# Antibody changes against a nucleotidyl transferase domain

The target is a polymerase nucleotidyl transferase domain-containing protein from the Patescibacteria group.

Target sequence: MKLSKKDLQKIIKILKQHEVKSAGLFGSYARGEATKKSDIDFLIEFNNKNTKSLLDIVALKLDLEDNLKKKCDIVTKRGLHFRIRPYVKKDLIKLYD

Starting antibody Fv, numbered sequentially along each chain: VH: QVQLQQSGPELVKPGASVKMSCKASGYISEYGVIGWVKQRTGQGLEWIGEILVGYGVAYYNEKFKDKATLTADKSSNTAYMQLSSLTSEDSAVYFCARVNLRLGSAMDYWGQGTTVTVSS VL: DIELTQSPASLSASVGETVTITCRASGNLNNKVAWYQQKQGKSPQLLVYKASNLADGVPSRFSGSGSGTQYSLKINSLQPEDFGSYYCQHSQTGSPITFGGGTKLEIK

In silico complex, binder last:
């Protein structure tokens, strides 16, 4: 399954409304391996990362899910485990920065 | 449709602690957030803090961080607030409310309030 | 911390009048503003979220507007049930949630 250009436009609009400085896709959607059941995995960084909390991540997740009708997982650069960072970076498809 | 049922009124002595409850009925997702608000008689609303019920993670107004402790039991959809070292300044109605993250953290359902009276 | 200044603190108006209540902030709220009605002895009820969206079941005579640091609640053609207290609230990131001081709307 692939994200349409219309879906990508919605994603970028929502990310910017939530003060996301930079974002990329990783996981099965980035590798072209997504199925109907696959989550959409986002790697993000907020503009004001020191003032953002788990509630801001959940708010973004819910907004994306409501608009895309797909389960979304949000990972911040600070929340990314050191040992899995190279694997995420390998897959990453940048949406903007 | 969500309803929030709060525990009954409390009459307590200065220096004591009180723990009140807020039980949600209806569907609450694992991302449910319950906020707590203080209102003294004839005065406005003060945000105390809020708790993400499924994770037990709480966020506090700095003014209340040493006064209030927020906890939750996700299996019963119940949030709790404990107030410590009570003084007459703590006499108020305390509301719980669902904080709806989809609505910009607006509080879309409110409990009926728990009245705390601190008597000398 | 972002402070909210709500005005007026009290307001007398007649049924059928139009009134406006203002909420001013010390910093940009990015439209993360809600408005509540509270009748005496009752819990607050949500009227408006995200500055301009009416909550479910709220009559269309209520409207919210504004941007940046200034937001307003307008009540067209006041009804007897509209008298009570009104509060604005912000939820802007990086500042604690704060309520305005309130506006008591009384029948003239």

All structures and effects on binding described here come from computation rather than experiment.

## Around target Leu55

What happens when heavy-chain Glu50Ile, in CDR-H2, is combined with light-chain Pro96Arg, in CDR-L3?

Result: The predicted effect is positive, and this mutant becomes the reference. Like the glutamate, Ile50 rests against target Leu55, but an uncharged hydrocarbon probably suits that leucine better. Neither proline nor arginine at 96 makes a stable target contact. Heavy-chain Tyr31 also reaches target Leu62, while light-chain Thr93 stops lying against target Lys52. Neither change can be credited separately.

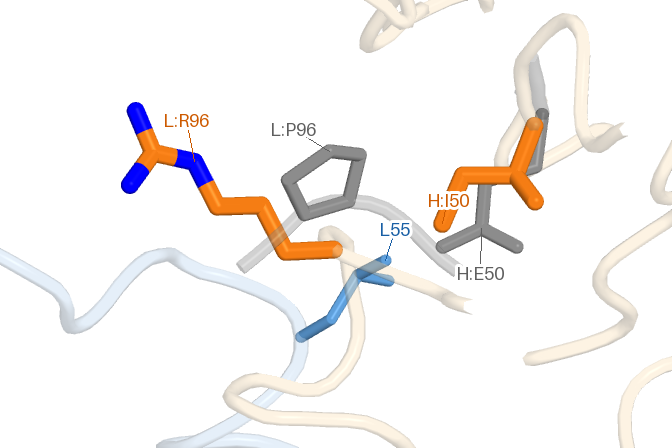
Heavy-chain Glu50Ile and light-chain Pro96Arg are shown with target Leu55, with old side chains gray, new ones orange and target residues blue. Throughout, dashed lines are the polar contacts of just the one model drawn; the discussion ignores those that don't recur across predictions.

How does heavy-chain Leu52Phe, in CDR-H2, fare alongside light-chain Asn30Val, in CDR-L1?

Result: Predicted binding is essentially unchanged, so the reference stays. Phe52 keeps the leucine's contacts with target Leu54 and Leu55 and adds Val58. Val30, however, cannot make the asparagine's hydrogen bond to target Glu19. A gain and a loss may cancel, or both may matter little.

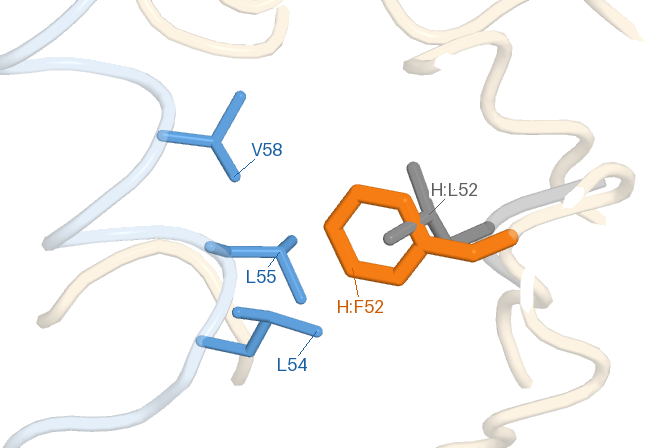
Heavy-chain Leu52Phe is shown with target Leu54, Leu55 and Val58.

What about heavy-chain Leu101Tyr, in CDR-H3, with light-chain Ser95Val, in CDR-L3?

Result: The pair is predicted to impair binding severely and is dropped. In the reference, Leu101 sits against target Val58 and Ala59, while Ser95 only grazes target Ser53 and Leu55. The mutant cannot be placed reliably on the target, so its contacts offer no explanation. A tyrosine ring may simply fit poorly against this helix.

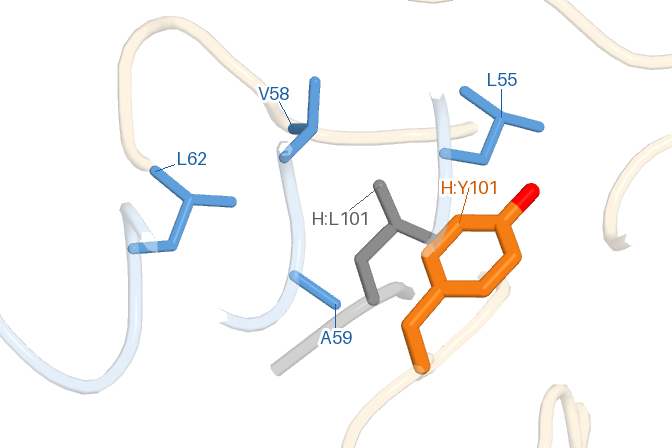
Heavy-chain Leu101Tyr is shown with target Leu55, Val58, Ala59 and Leu62.

## Near target Ser53 and Asp56

What follows from heavy-chain Tyr59Ser, in CDR-H2, together with light-chain Gly94Lys, in CDR-L3?

Result: The predicted effect is strongly negative, and the reference stands. Tyr59 covers target Ser53 and Leu55, whereas the short serine scarcely reaches Leu55. The backbone hydrogen bond from Gly94 to target Asp56 disappears, and Lys94 merely brushes target Thr51. The antibody also shifts on the target, and either change could be responsible.

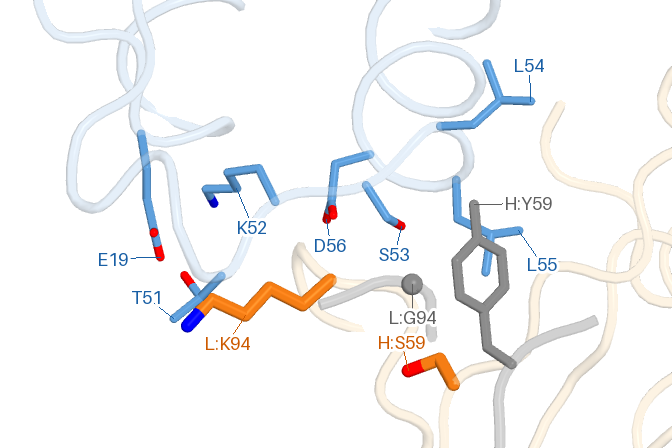
Light-chain Gly94Lys and heavy-chain Tyr59Ser are shown with target Glu19 and the stretch from Thr51 to Asp56.

And light-chain Gly94Ser on its own?

Result: This change is predicted to improve binding and joins the reference. Ser94 retains the backbone hydrogen bond to target Asp56, adds another through its hydroxyl, and nestles against target Leu55 and Asp56. A small hydrogen-bond donor seems well matched to this carboxylate. Elsewhere, heavy-chain Val33 now meets target Leu55, and light-chain Lys32 forms a salt bridge with target Glu19.

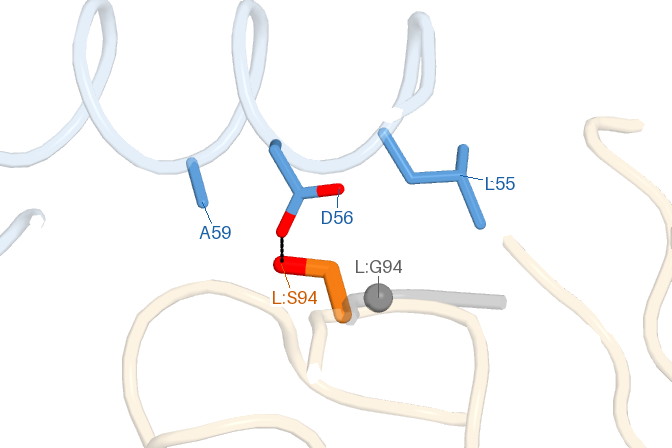
Light-chain Gly94Ser is shown with target Leu55, Asp56 and Ala59.

What does heavy-chain Leu52Phe do when paired with heavy-chain Leu101Ala?

Result: Predicted binding falls sharply, and neither change is kept. Phe52 contacts target Leu54 and Leu55 as the leucine does. Ala101 still touches target Val58 and Ala59 but misses Leu55, which Leu101 reaches in this reference. The antibody shifts, heavy-chain Ile50 and Tyr59 also lose that leucine, and the salt bridge to target Glu19 breaks. Since Phe52 appeared in a neutral mutant earlier, the shortened side chain at 101 is the likelier cause.

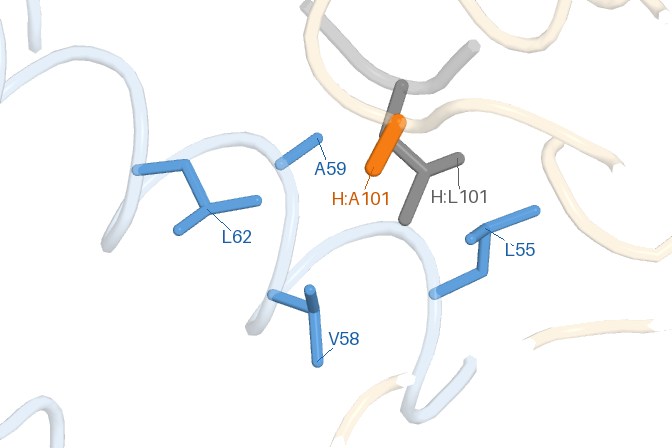
Heavy-chain Leu101Ala is shown with target Leu55, Val58, Ala59 and Leu62.

How does heavy-chain Tyr59Gln perform alone?

Result: The predicted effect is large and negative, so tyrosine stays. Gln59 makes a hydrogen bond to target Ser53 but gives up the ring's packing against Ser53 and Leu55. Heavy-chain Leu101 also loses target Leu55, and the salt bridge to target Glu19 opens. A flexible amide apparently cannot replace a broad aromatic surface here, even with a new hydrogen bond.

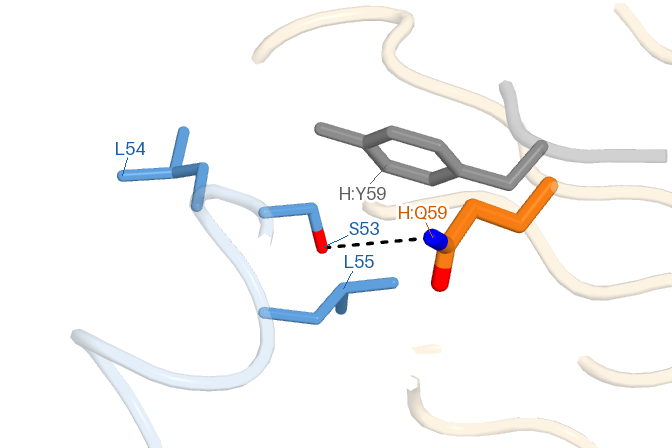
Heavy-chain Tyr59Gln is shown with target Ser53, Leu54 and Leu55.

What if the light chain takes both Ser94His and Ser95Asn?

Result: These changes are predicted to impair binding and are set aside. His94 extends to target Ala59 but loses the serine's backbone and side-chain hydrogen bonds to target Asp56. Asn95 lacks the hydrogen bond that Ser95 now makes to target Ser53. Heavy-chain Tyr55 gains target Leu54, while heavy-chain Val33 and Leu101 lose target Leu55. The extra reach probably fails to repay the lost bonds.

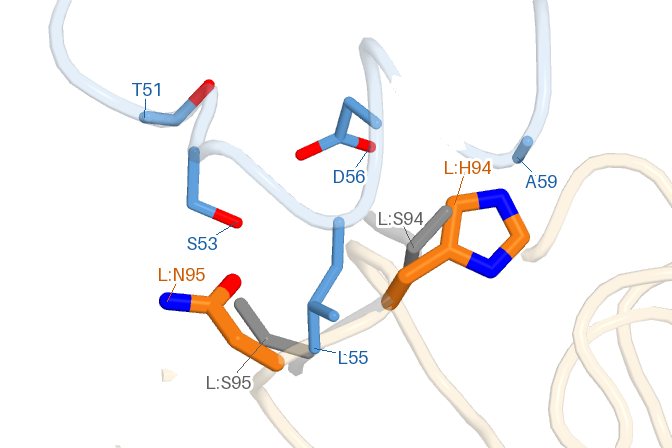
Light-chain Ser94His and Ser95Asn are shown with target Thr51, Ser53, Leu55, Asp56 and Ala59.

What comes of light-chain Ser94Trp by itself?

Result: The predicted effect is negative, leaving serine in the reference. Trp94 keeps the backbone hydrogen bond to target Asp56 and the packing against Leu55 and Asp56, and it spreads onto target His18 and Ala59. The side-chain hydrogen bond to Asp56 is gone, however. This suggests that a well-placed hydroxyl is worth more here than added surface.

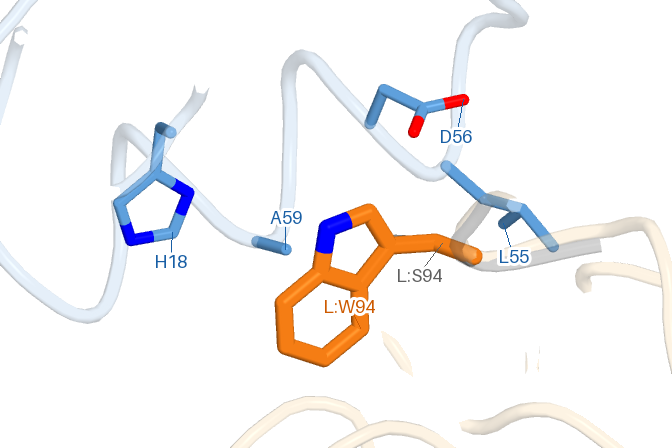
Light-chain Ser94Trp is shown with target His18, Leu55, Asp56 and Ala59.

## Along the helix and its margins

What is the effect of heavy-chain Tyr31Trp, in CDR-H1, with heavy-chain Tyr59Met?

Result: The mutant is predicted to impair binding greatly and is discarded. Tyr31 lies against target Val58 and Lys61, but Trp31 holds only Val58. Met59 preserves the contacts with target Ser53 and Leu55, though without a rigid ring. Heavy-chain Leu52 loses target Leu54, and light-chain Ser95 loses its hydrogen bond to target Ser53. Either replacement may unsettle the fit.

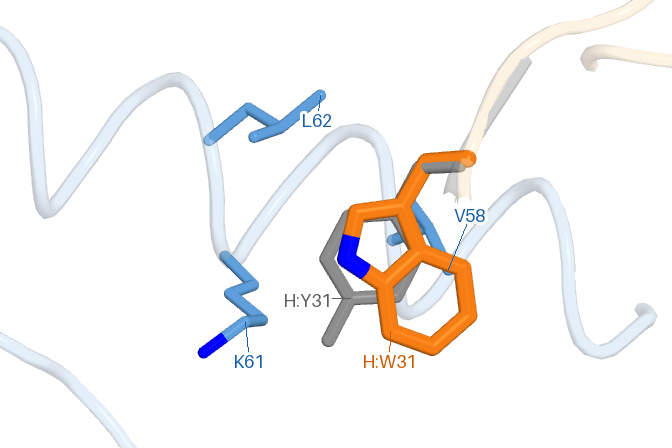
Heavy-chain Tyr31Trp is shown with target Val58, Lys61 and Leu62.

How does heavy-chain Arg102Lys, in CDR-H3, combine with light-chain Ser94Val?

Result: A strongly negative effect is predicted, and the reference holds. Lys102 keeps the salt bridge to target Asp66 and the contact with Leu62, but lacks the arginine's packing against Asp66. Val94 retains the backbone hydrogen bond to target Asp56 yet has no hydroxyl to offer. Heavy-chain Val33 and Leu101 also leave target Leu55. These losses may add up, though their shares are unknown.

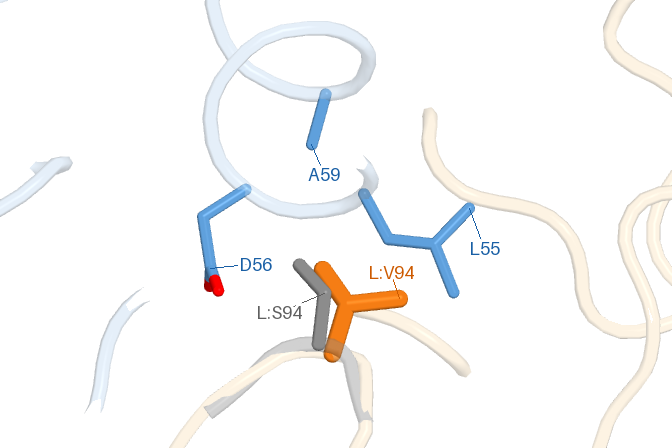
Light-chain Ser94Val is shown with target Leu55, Asp56 and Ala59.

What happens with heavy-chain Val33Asp, in CDR-H1, plus light-chain Ser95Thr?

Result: Predicted binding is much weaker, so neither is carried forward. Asp33 all but loses the valine's contact with target Leu55, and a carboxylate is probably unwelcome beside that hydrophobic residue. Thr95 has a hydroxyl but misses the serine's hydrogen bond to target Ser53. Heavy-chain Ile50 and Leu52 lose target Leu55 and Leu54, respectively. A new salt bridge between light-chain Lys50 and target Asp63 evidently does not compensate.

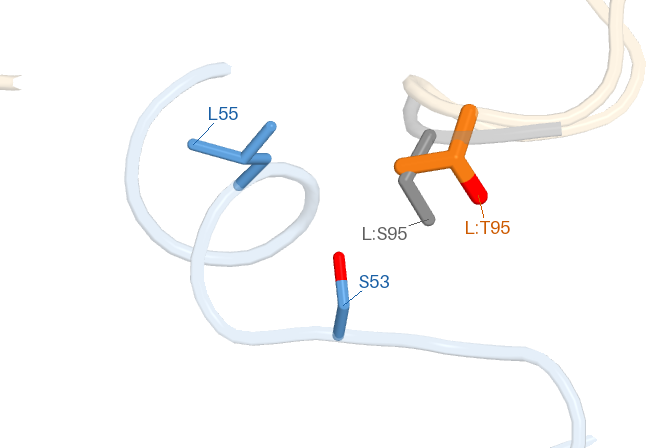
Light-chain Ser95Thr is shown with target Ser53 and Leu55.

And light-chain Asn30Trp together with light-chain Thr93Asn, in CDR-L3?

Result: The pair is predicted to impair binding substantially and is not kept. Trp30 forfeits the hydrogen bond to target Glu19, and light-chain Lys32 loses its salt bridge there. Asn93 trades packing against target Thr51 for a hydrogen bond to its backbone and contact with target Asp56. Heavy-chain Val33 and Leu101 again lose target Leu55. Valine at 30 also broke the Glu19 hydrogen bond in a neutral mutant, so that loss alone is an unlikely explanation.

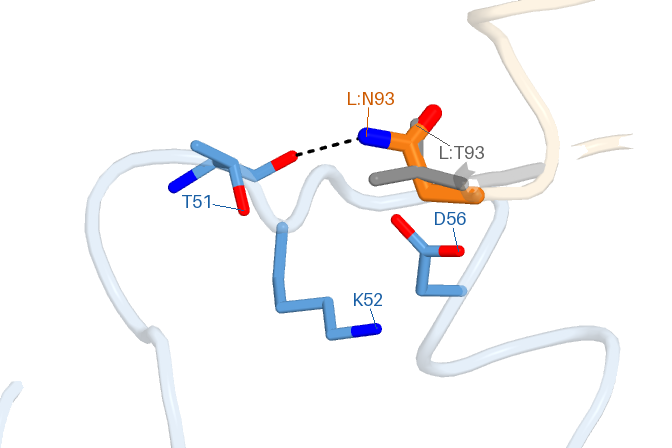
Light-chain Thr93Asn is shown with target Thr51, Lys52 and Asp56.

## CDR-H1 and CDR-H3

What do heavy-chain Gly32Leu and Gly104Arg do together?

Result: The predicted effect is positive, and both enter the reference. Neither glycine has a lasting target contact, and nor does Leu32. Arg104, by contrast, lies against target His18 and hydrogen-bonds to the backbone of target Gln17. A long side chain with a donor at its tip plausibly suits this outlying site, although Leu32 could contribute by shaping its loop.

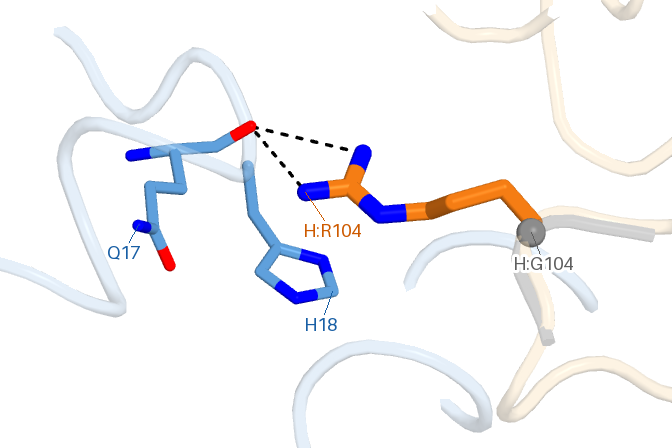
Heavy-chain Gly104Arg is shown with target Gln17 and His18.

How does heavy-chain Tyr31Ile fare with heavy-chain Arg102Lys?

Result: A negative effect is predicted, so the reference is retained. Tyr31 here spans target Val58, Lys61 and Leu62, whereas Ile31 reaches only Val58. Lys102 reproduces the arginine's contacts with target Leu62 and Asp66, salt bridge included. The contacts point toward position 31, but lysine is never tested alone.

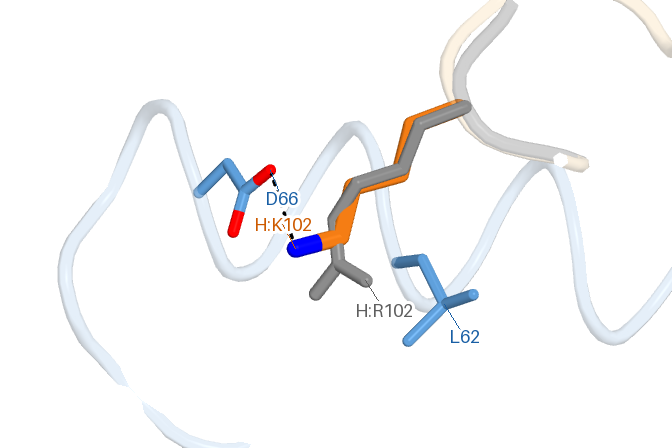
Heavy-chain Arg102Lys is shown with target Leu62 and Asp66.

## The whole interface

The best design carries heavy-chain Gly32Leu, Glu50Ile and Gly104Arg with light-chain Gly94Ser and Pro96Arg. Its modelled interface is confident, and it is predicted to bind far better than the starting antibody.

Final sequence: VH: QVQLQQSGPELVKPGASVKMSCKASGYISEYLVIGWVKQRTGQGLEWIGIILVGYGVAYYNEKFKDKATLTADKSSNTAYMQLSSLTSEDSAVYFCARVNLRLRSAMDYWGQGTTVTVSS VL: DIELTQSPASLSASVGETVTITCRASGNLNNKVAWYQQKQGKSPQLLVYKASNLADGVPSRFSGSGSGTQYSLKINSLQPEDFGSYYCQHSQTSSRITFGGGTKLEIK

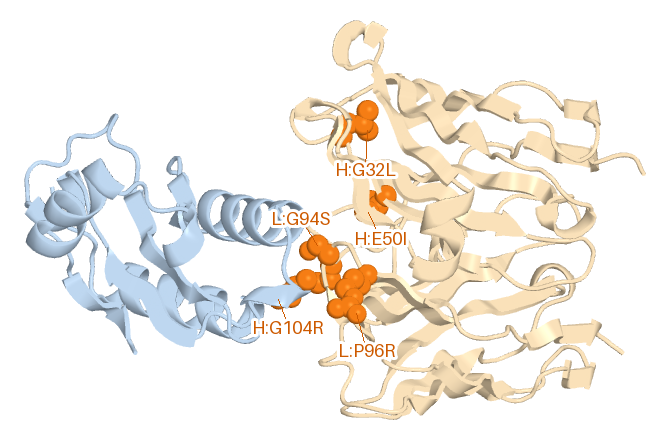
The final complex is shown with the target pale blue, the antibody pale orange and side chains that differ from the start as orange spheres.

The predictions favor hydrophobic cover for the target's helical patch of Leu54, Leu55, Val58, Ala59 and Leu62. Heavy-chain Val33, Ile50, Leu52, Tyr59 and Leu101 surround target Leu55, while heavy-chain Tyr31 lies farther along the helix. Tyrosine at 59 has the clearest support, and it also hydrogen-bonds to the backbone of target Leu54 in the final model.

Around this patch, the predictions favor precisely placed polar groups: light-chain serines at 94 and 95 for target Asp56 and Ser53, heavy-chain Arg102 and light-chain Lys32 for target Asp66 and Glu19, and heavy-chain Arg104 for target Gln17 and His18. They argue against bulk at light-chain 94 and against giving up the ring at heavy-chain 59. More tentatively, because the evidence comes from paired changes, they discourage acidic side chains beside target Leu55, replacing heavy-chain Tyr31, and making heavy-chain Leu101 much larger or smaller.